# Reading a GAF domain's surface through side-chain swaps

An arginine on a loop of the target stood out at this site, with the binder's N-terminus and two of its helices gathered around it. The target was a GAF domain-containing protein from Burkholderia ubonensis, and the design was a 92-residue minibinder. Each effect reported here rests on a computed assessment of a predicted complex, with neither structures nor outcomes measured.

Target sequence: MSTANDWFKHVEDAFQRTVGHRLFTAMRIVASGGEAERIYSNDERAYPLTGRKPMLRDAWYTRVVVEQRSFLARQPDEFRAFYADHEKIVAMGLGSAINVPVIHDGHVLGTINLLDRCHAYAESVLPTCERLAHGAVQAFLSAAAGSGK

Starting binder: MLSDEEIFKLAKAAAQNPELREEIEKLAKQVINGDLTVEEIVTSELMKFLKEFIEQELKENGLDKEVTKGDVYYLFAVVAKGRGYVLKGYYI

Here is the predicted structure of the unmutated complex.
């Protein structure tokens, strides 16, 4: 736990310096893509590490997990259709989001998730996010080793 | 993990059962309204029943596959979508 957490703190610091965020989380994808588990959060009061959640094979999944492409929502209307917790996000004063796939050996290990105020993110930031997310591979691998997978 | 084809086949079978359809719609409405936590959803009697349904279908077809919680939830979501209830994900 502390080793993976230390890796994620370093990753978060790199994202904060270059892209910026108010909420930063990491979700590990498990059970051959059928479940996800939040393994890092910079706001555990709002987004605790609460174990595995089932994944839907919806358009978000196709984009992020299958096509290995970042999902960008510049404003709440763009994530409302996909995020079950969209009202909670807006209530926190957040309005833009990026889900960045962490890719290793052709597979998505999980996502790095950045949220900030409405219109904080644009497509131009995605290449930087994707490059920084590659730096999280070791963090995800360390977390998987600790969980027995 | 079960393939999309396997899930869609199971969903057709599940949708032919009116009582099961009604229970799926009831849970789907609660999920969409935000009335349930993720834990309450995945531990519900309906999810337990759907897991057993999938396991029986696999056994009857001579398949020895592990059924994941993701498979059960996806089956639920596919049947619910066929009834007009579109579920959302937890991606943060």
């Amino acid at each position: 736990m502390s080793t993976a957490n230390d890796w994620f703190k370093h990753v978060e610091d790199a994202f904060q310096r270059t892209v910026g965020h108010r909420l930063f989380t990491a979700m590990r994808i498990v059970a051959s893509g059928g479940e996800a588990e939040r393994i890092y959060s910079n706001d555990e009061r709002a987004y605790p590490l609460t174990g595995r959640k089932p994944m839907l094979r919806d358009a978000w999944y196709t984009r992020v997990v299958v096509e290995q492409r970042s999902f960008l929502a510049r404003q709440p209307d763009e994530f409302r259709a996909f995020y079950a917790d969209h009202e909670k996000i807006v209530a926190m004063g957040l309005g833009s989001a990026i889900n960045v796939p962490v890719i290793h050996d052709g597979h998505v290990l999980g996502t790095i998730n950045l949220l900030d105020r409405c219109h904080a993110y644009a497509e131009s930031v995605l290449p930087t996010c994707e490059r920084l997310a590659h730096g999280a591979v070791q963090a995800f691998l360390s977390a998987a080793a600790g969980s027995g997978k | 993990m079960l393939s999309d084809e396997e899930i869609f086949k199971l969903a057709k079978a599940a949708a032919q059962n009116p009582e099961l359809r009604e229970e799926i719609e009831k849970l789907a409405k609660q999920v969409i309204n935000g009335d349930l936590t993720v834990e309450e959803i995945v531990t519900s009697e309906l999810m337990k029943f759907l897991k057993e349904f999938i396991e029986q279908e696999l056994k009857e077809n001579g398949l020895d596959k592990e059924v994941t919680k993701g498979d059960v939830y996806y089956l639920f979501a596919v049947v619910a979508k066929g009834r007009g209830y579109v579920l959302k994900g937890y991606y943060i």

That arginine was R57, and the binder met it with M1, L2, D4, D71 and Y74. The binder's V38, V42 and Y73 covered the preceding stretch of target loop, around K53, P54 and L56. Its C-terminal tail, K88 to I92, ran along the target's R80 to A84 and reached into a region lined by Y47, W60 and L115.

A script chose the swaps. Each variant was built on the best design so far, called the template, and compared with it.

## V38L

V38L left predicted binding about the same. The binder's V38, in helix 3, rested against the target's K53, and leucine did likewise. The extra carbon found no new partner, and the template kept valine.

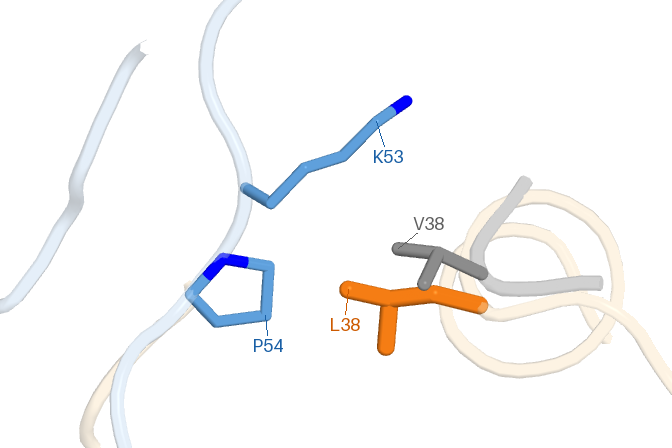
V38L near the target's K53 and P54, with the old side chain in gray, the new one in orange and target residues in blue. In every panel, a dashed line is a polar contact in that particular model; the text counts only contacts that most of the models share.

## D4E

D4E was computed to be neutral. In helix 1 of the binder, D4 formed a salt bridge with the target's R57, whereas the longer glutamate only grazed it. The bridge seemed dispensable, perhaps because the binder's D71 also paired with R57. The swap was not kept.

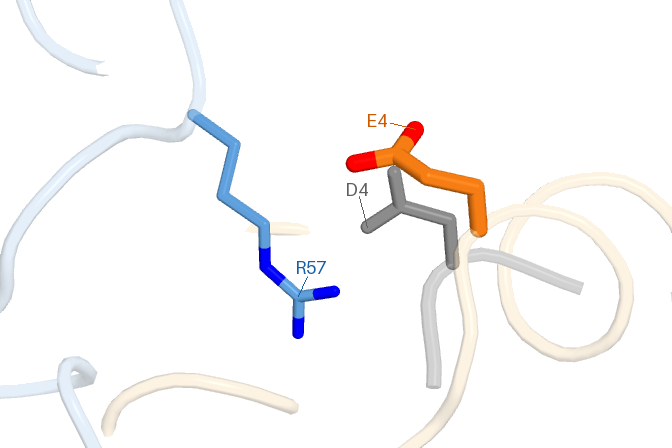
D4E shown with the target's R57.

## I92L

With I92L, predicted binding hardly moved. The binder's last residue lay against the target's Y47, Y83 and L115 and hydrogen-bonded through its backbone to R38. Leucine retained all this, touched the target's I89 and N113, and added a backbone hydrogen bond to T25. The longer list of contacts brought no gain, so isoleucine stayed.

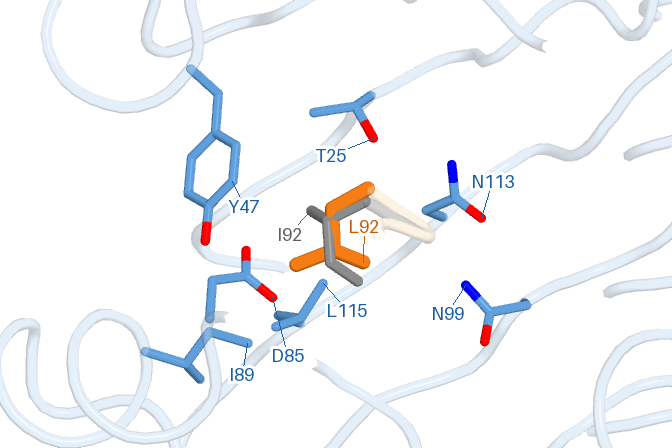
I92L among target residues including T25, Y47, I89, N113 and L115.

## L2T/Y74I

L2T/Y74I was predicted to bind much more weakly and was dropped. The backbone of the binder's L2 had hydrogen-bonded to the target's R57, but threonine made no lasting contact. In helix 5, isoleucine still leaned on R57, as tyrosine had.

The binder's D4 gained some packing with R57, but M1 lost its own, D71 lost its salt bridge, and V38 parted from the target's K53. This suggested a wider disturbance around the arginine, though either swap could have caused it.

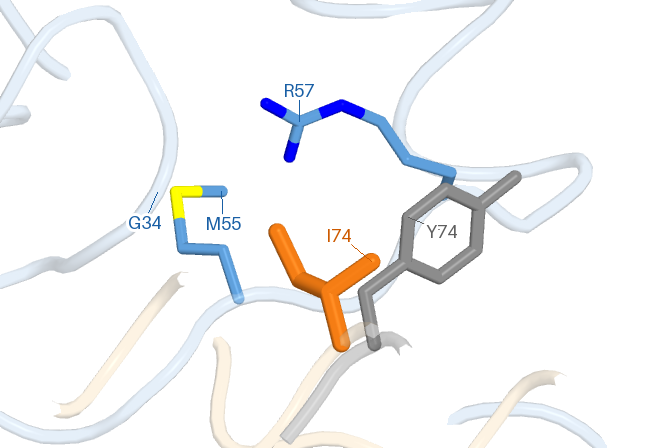
Y74I with the target's G34, M55 and R57.

## Q56E

Q56E made no real difference to predicted binding. This position in the binder's helix 4 had no persistent contact with the target as either glutamine or glutamate. The new charge apparently had nothing to act on, and the template was unchanged.

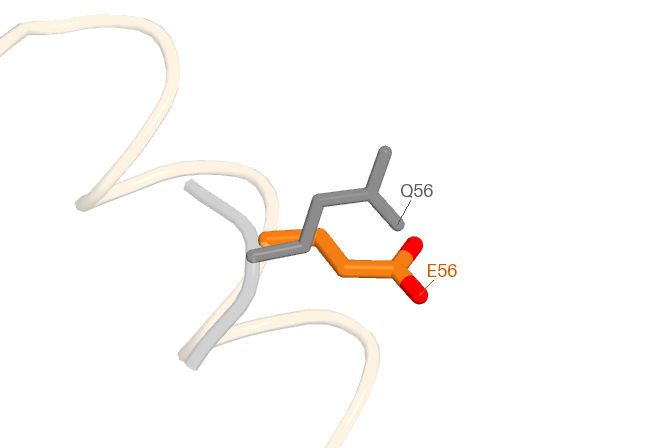
Q56E, with no target residue close enough to be drawn.

## D4S

D4S was predicted to bind about as well as the template. Serine gave up the salt bridge to the target's R57 and only brushed that residue. Together with D4E, this suggested that neither the bridge nor the negative charge at binder position 4 mattered much. Aspartate remained.

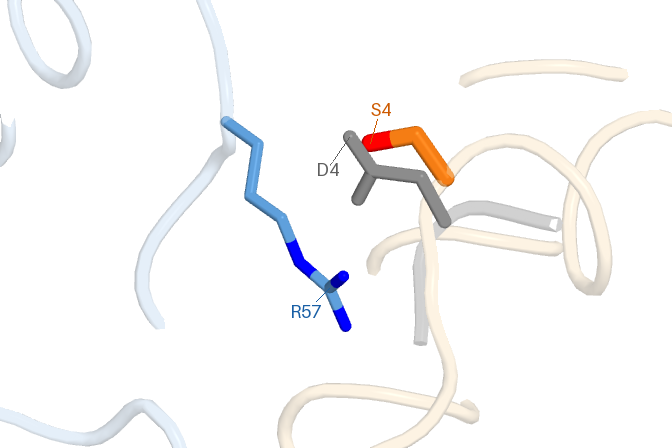
D4S beside the target's R57.

## G89W/I92H

G89W/I92H was computed to be strongly unfavorable. The binder's G89 made backbone-to-backbone hydrogen bonds with the target's F82 and A84. Tryptophan kept them and spread its ring along K53 to L56. Histidine preserved the contacts of I92 and added others, including hydrogen bonds to the target's T25 and D85.

Elsewhere, the binder's E39 gained a salt bridge to the target's K53 and Y90 touched D85, but V38 and Y90 both left K53, and D4 lost its bridge to R57. The bulky tryptophan may have crowded its neighbors, or histidine may have been too polar for its largely hydrophobic surroundings. The two could not be separated, and neither was kept.

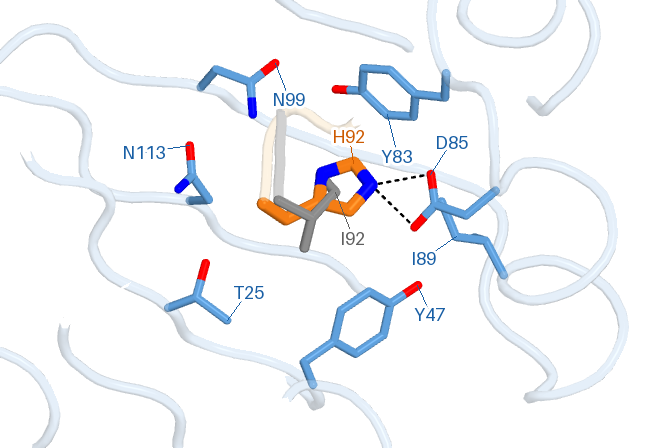
I92H among target residues including T25, Y47, Y83, D85 and N113.

## V38Y/Y73F

Weaker binding was predicted for V38Y/Y73F. Tyrosine at binder position 38 reached beyond the target's K53 to R52 and P54 and hydrogen-bonded to E35. In helix 5, phenylalanine sat against the target's P54 and L56 just as Y73 had. These contacts did not explain the decline or point to either swap, and the pair was set aside.

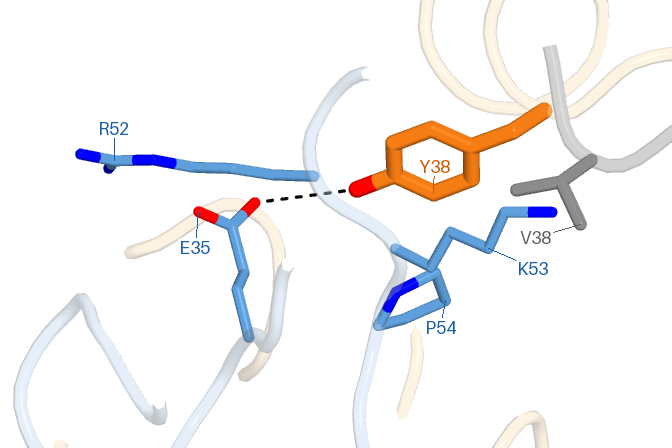
V38Y with the target's E35, R52, K53 and P54.

## K88M

For K88M, the computed effect was very unfavorable. The binder's K88 lay along the target's A81 to A84 and hydrogen-bonded to H86 and the backbone of R80. Methionine kept the packing but could not replace the amino group, and those bonds disappeared.

Other binder contacts went too: D4 with the target's R57, Y73 with L56, and Y90 with K53. The lysine's charged tip probably helped position the tail, so it stayed in the template.

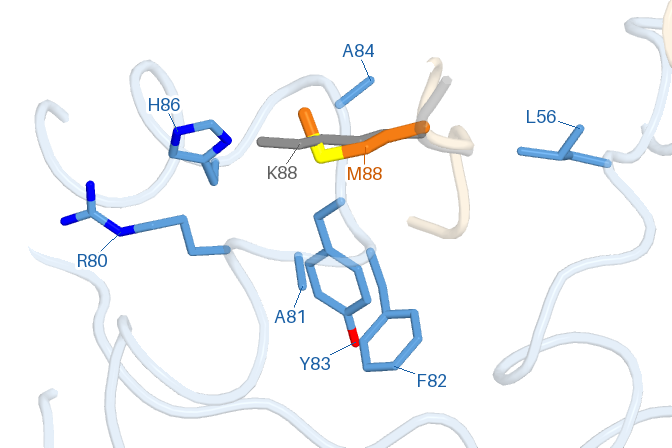
K88M alongside the target's R80 to A84 and H86.

## K88F

K88F was also predicted to bind far more weakly. No reliable arrangement of the complex emerged, so there were no new contacts to interpret. Like methionine, phenylalanine has no side-chain donor for the target's R80 backbone or H86, a plausible common cause. The swap was discarded.

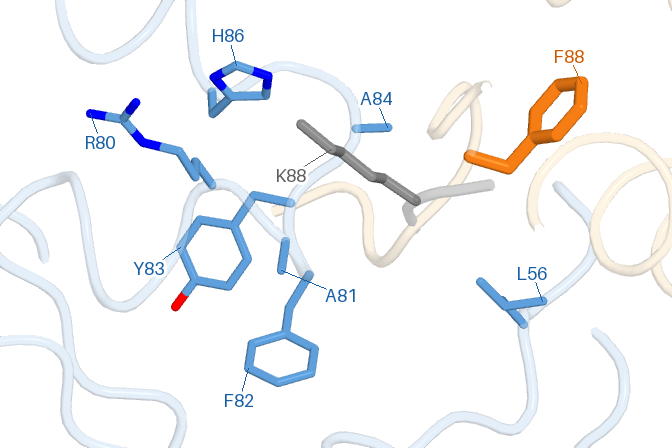
K88F near the target's R80 to A84 and H86.

## M1H

M1H was computed to be unfavorable. The binder's first residue rested against the target's R57, and histidine kept that contact while adding a hydrogen bond to it. Nothing in the contacts accounted for the loss, and methionine was retained.

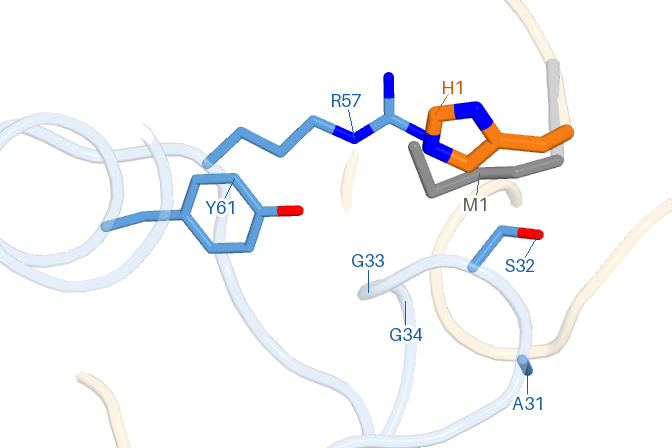
M1H with target residues including S32, G33, G34, R57 and Y61.

## L2A/D71P

Predicted binding was much weaker for L2A/D71P, and the binder could not be placed with confidence. In the template, both positions engaged the target's R57, L2 through its backbone and D71 through a salt bridge. Proline removed that charge and may have distorted helix 5, but the smaller side chain at position 2 could also have mattered. Neither swap was carried forward.

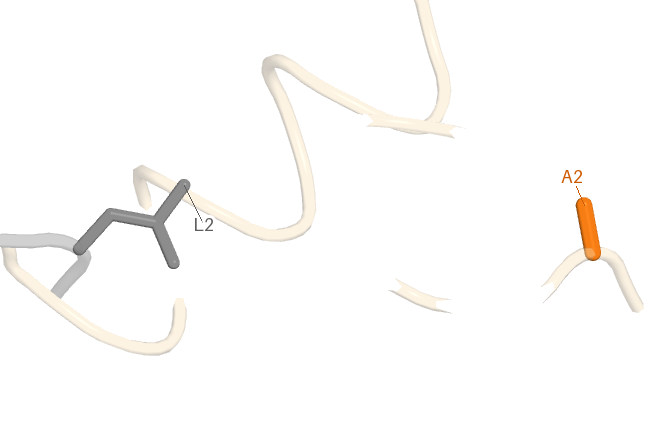
L2A, with the variant laid onto the earlier design's pose and no target residue close enough to be drawn.

## K88R

K88R came out essentially level with the template in predicted binding. Arginine kept the hydrogen bond to the target's R80 backbone and the packing along A81 to A84, though it now lay against H86 without bonding to it. The binder's T68 also gained a hydrogen bond to the backbone of the target's G33.

Set beside methionine and phenylalanine, this pointed to a need for a long, positive hydrogen-bond donor, with the bond to H86 apparently optional. The template kept lysine.

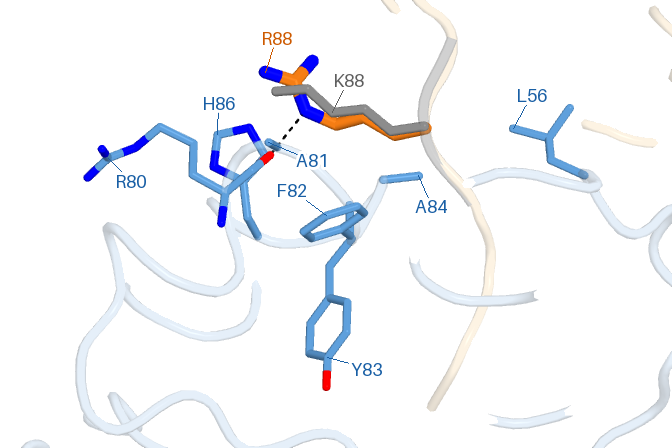
K88R alongside the target's R80 to A84 and H86.

## Y73N

Y73N was computed to be highly unfavorable and gave no trustworthy model of the complex. The ring of the binder's Y73 had covered the target's P54 and L56, both nonpolar. Asparagine was probably too short and polar for that job, whereas phenylalanine had at least kept those contacts in V38Y/Y73F. Tyrosine stayed.

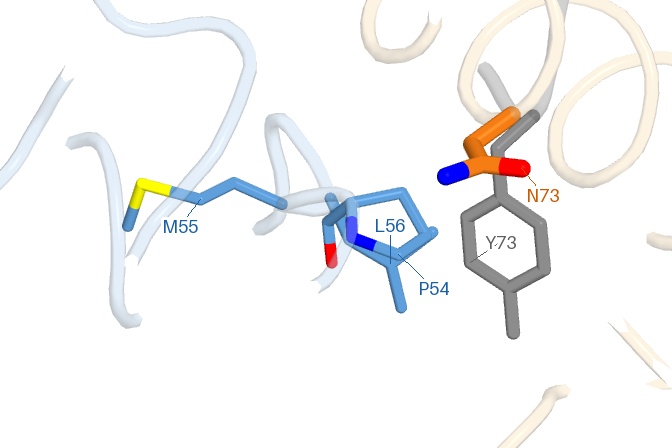
Y73N near the target's P54, M55 and L56, with the variant laid onto the earlier design's pose.

## L87Q/Y91F

L87Q/Y91F was predicted to bind far more weakly, with its placement on the target left uncertain. The binder's L87 had only skimmed the target's L56. Y91 was much more involved: it nestled against W60, F82 and Y83, hydrogen-bonded to D58, and bonded to N99 through its backbone.

Phenylalanine lacks the hydroxyl that could satisfy D58, which made it a plausible culprit, but L87Q may have contributed. Both swaps were dropped.

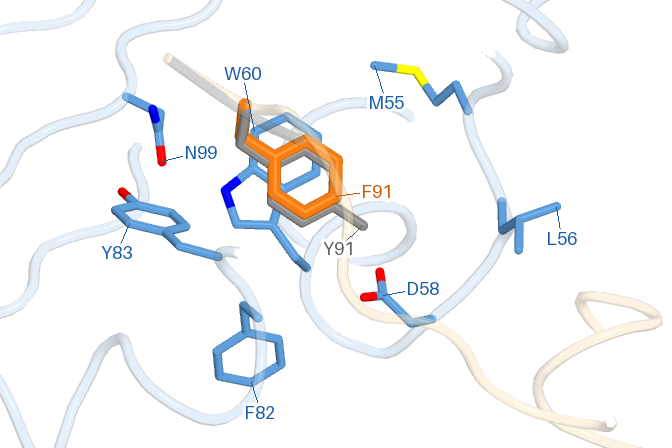
Y91F among target residues including D58, W60, F82, Y83 and N99.

## Y91R

Y91R was predicted to bind more tightly and became the new template. Arginine replaced tyrosine's hydrogen bond to the target's D58 with a salt bridge and added hydrogen bonds to the backbones of L56 and F82. It no longer packed with F82, but stayed against W60 and Y83 and kept the backbone bond to N99.

The guanidinium group seemed well suited to a pocket offering an acid, backbone carbonyls and aromatic rings. Helix 5 of the binder also engaged further: K69 touched the target's P54 and made a backbone hydrogen bond to E35, while G70 bonded backbone to backbone with G34.

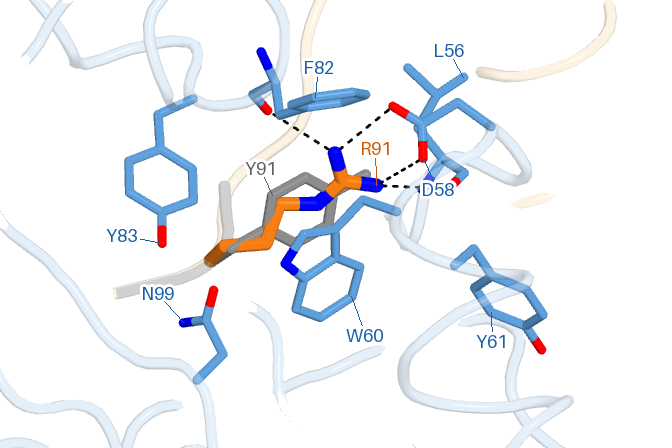
Y91R among target residues including L56, D58, W60, F82 and Y83.

## K69R/Y74N

Added to the Y91R template, K69R/Y74N was computed to be favorable and was kept. At binder position 69, arginine formed a salt bridge with the target's E35, giving up lysine's backbone bond to that residue and its contact with P54. The bond between the binder's G70 and the target's G34 was also lost.

At position 74, asparagine stayed against the target's R57 and added hydrogen bonds to the backbones of M55 and R57. A small amide can satisfy exposed loop backbone in a way that the isoleucine tried earlier could not. Either swap, or both, may have supplied the gain.

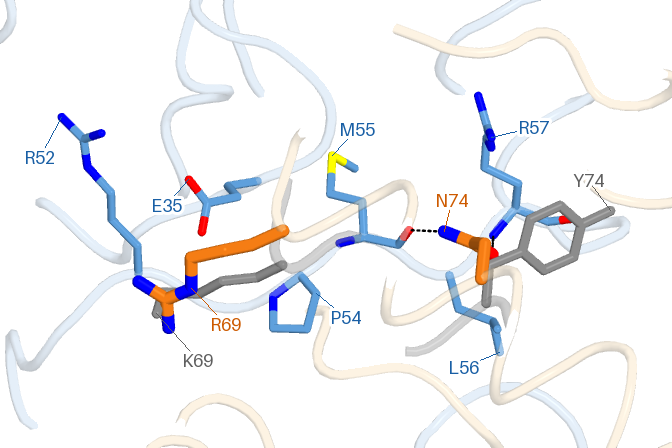
K69R/Y74N with target residues including E35, P54, M55 and R57.

## The resulting design

The best design carried K69R/Y74N/Y91R. It was predicted to bind much more tightly than the starting binder, and its interface was modelled with confidence.

Final binder: MLSDEEIFKLAKAAAQNPELREEIEKLAKQVINGDLTVEEIVTSELMKFLKEFIEQELKENGLDKEVTRGDVYNLFAVVAKGRGYVLKGYRI

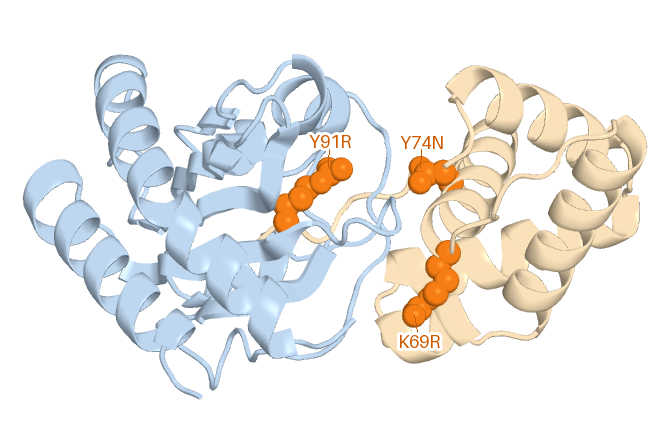
The whole final complex, with the target in pale blue, the binder in pale orange and the side chains that differ from the start as orange spheres.

## What this target wants from a binder

The predictions favored a binder tail with long, positive hydrogen-bond donors: arginine at position 91, facing the target's D58 and nearby backbone, and lysine or arginine at 88, reaching the backbone of R80. Isoleucine and leucine served equally at 92. Glycine at 89 and a nonpolar residue at 92 were the safer choices, although their unfavorable replacements were only tried together.

In the binder's helix 5, the predictions favored tyrosine at 73 over the target's P54 and L56. They also favored arginine at 69, opposite E35, and asparagine at 74, against the backbone of M55 and R57, as a pair. Around R57, the binder's M1 was worth keeping, as were L2 and D71 on the less direct evidence of double swaps. Binder positions 4 and 56 tolerated the changes tried, and 38 accepted leucine.

The clearest things to avoid were a nonpolar side chain at binder position 88 and a small polar one at 73. Extra contacts alone were a poor guide, since several variants gained them and were still predicted to bind more weakly.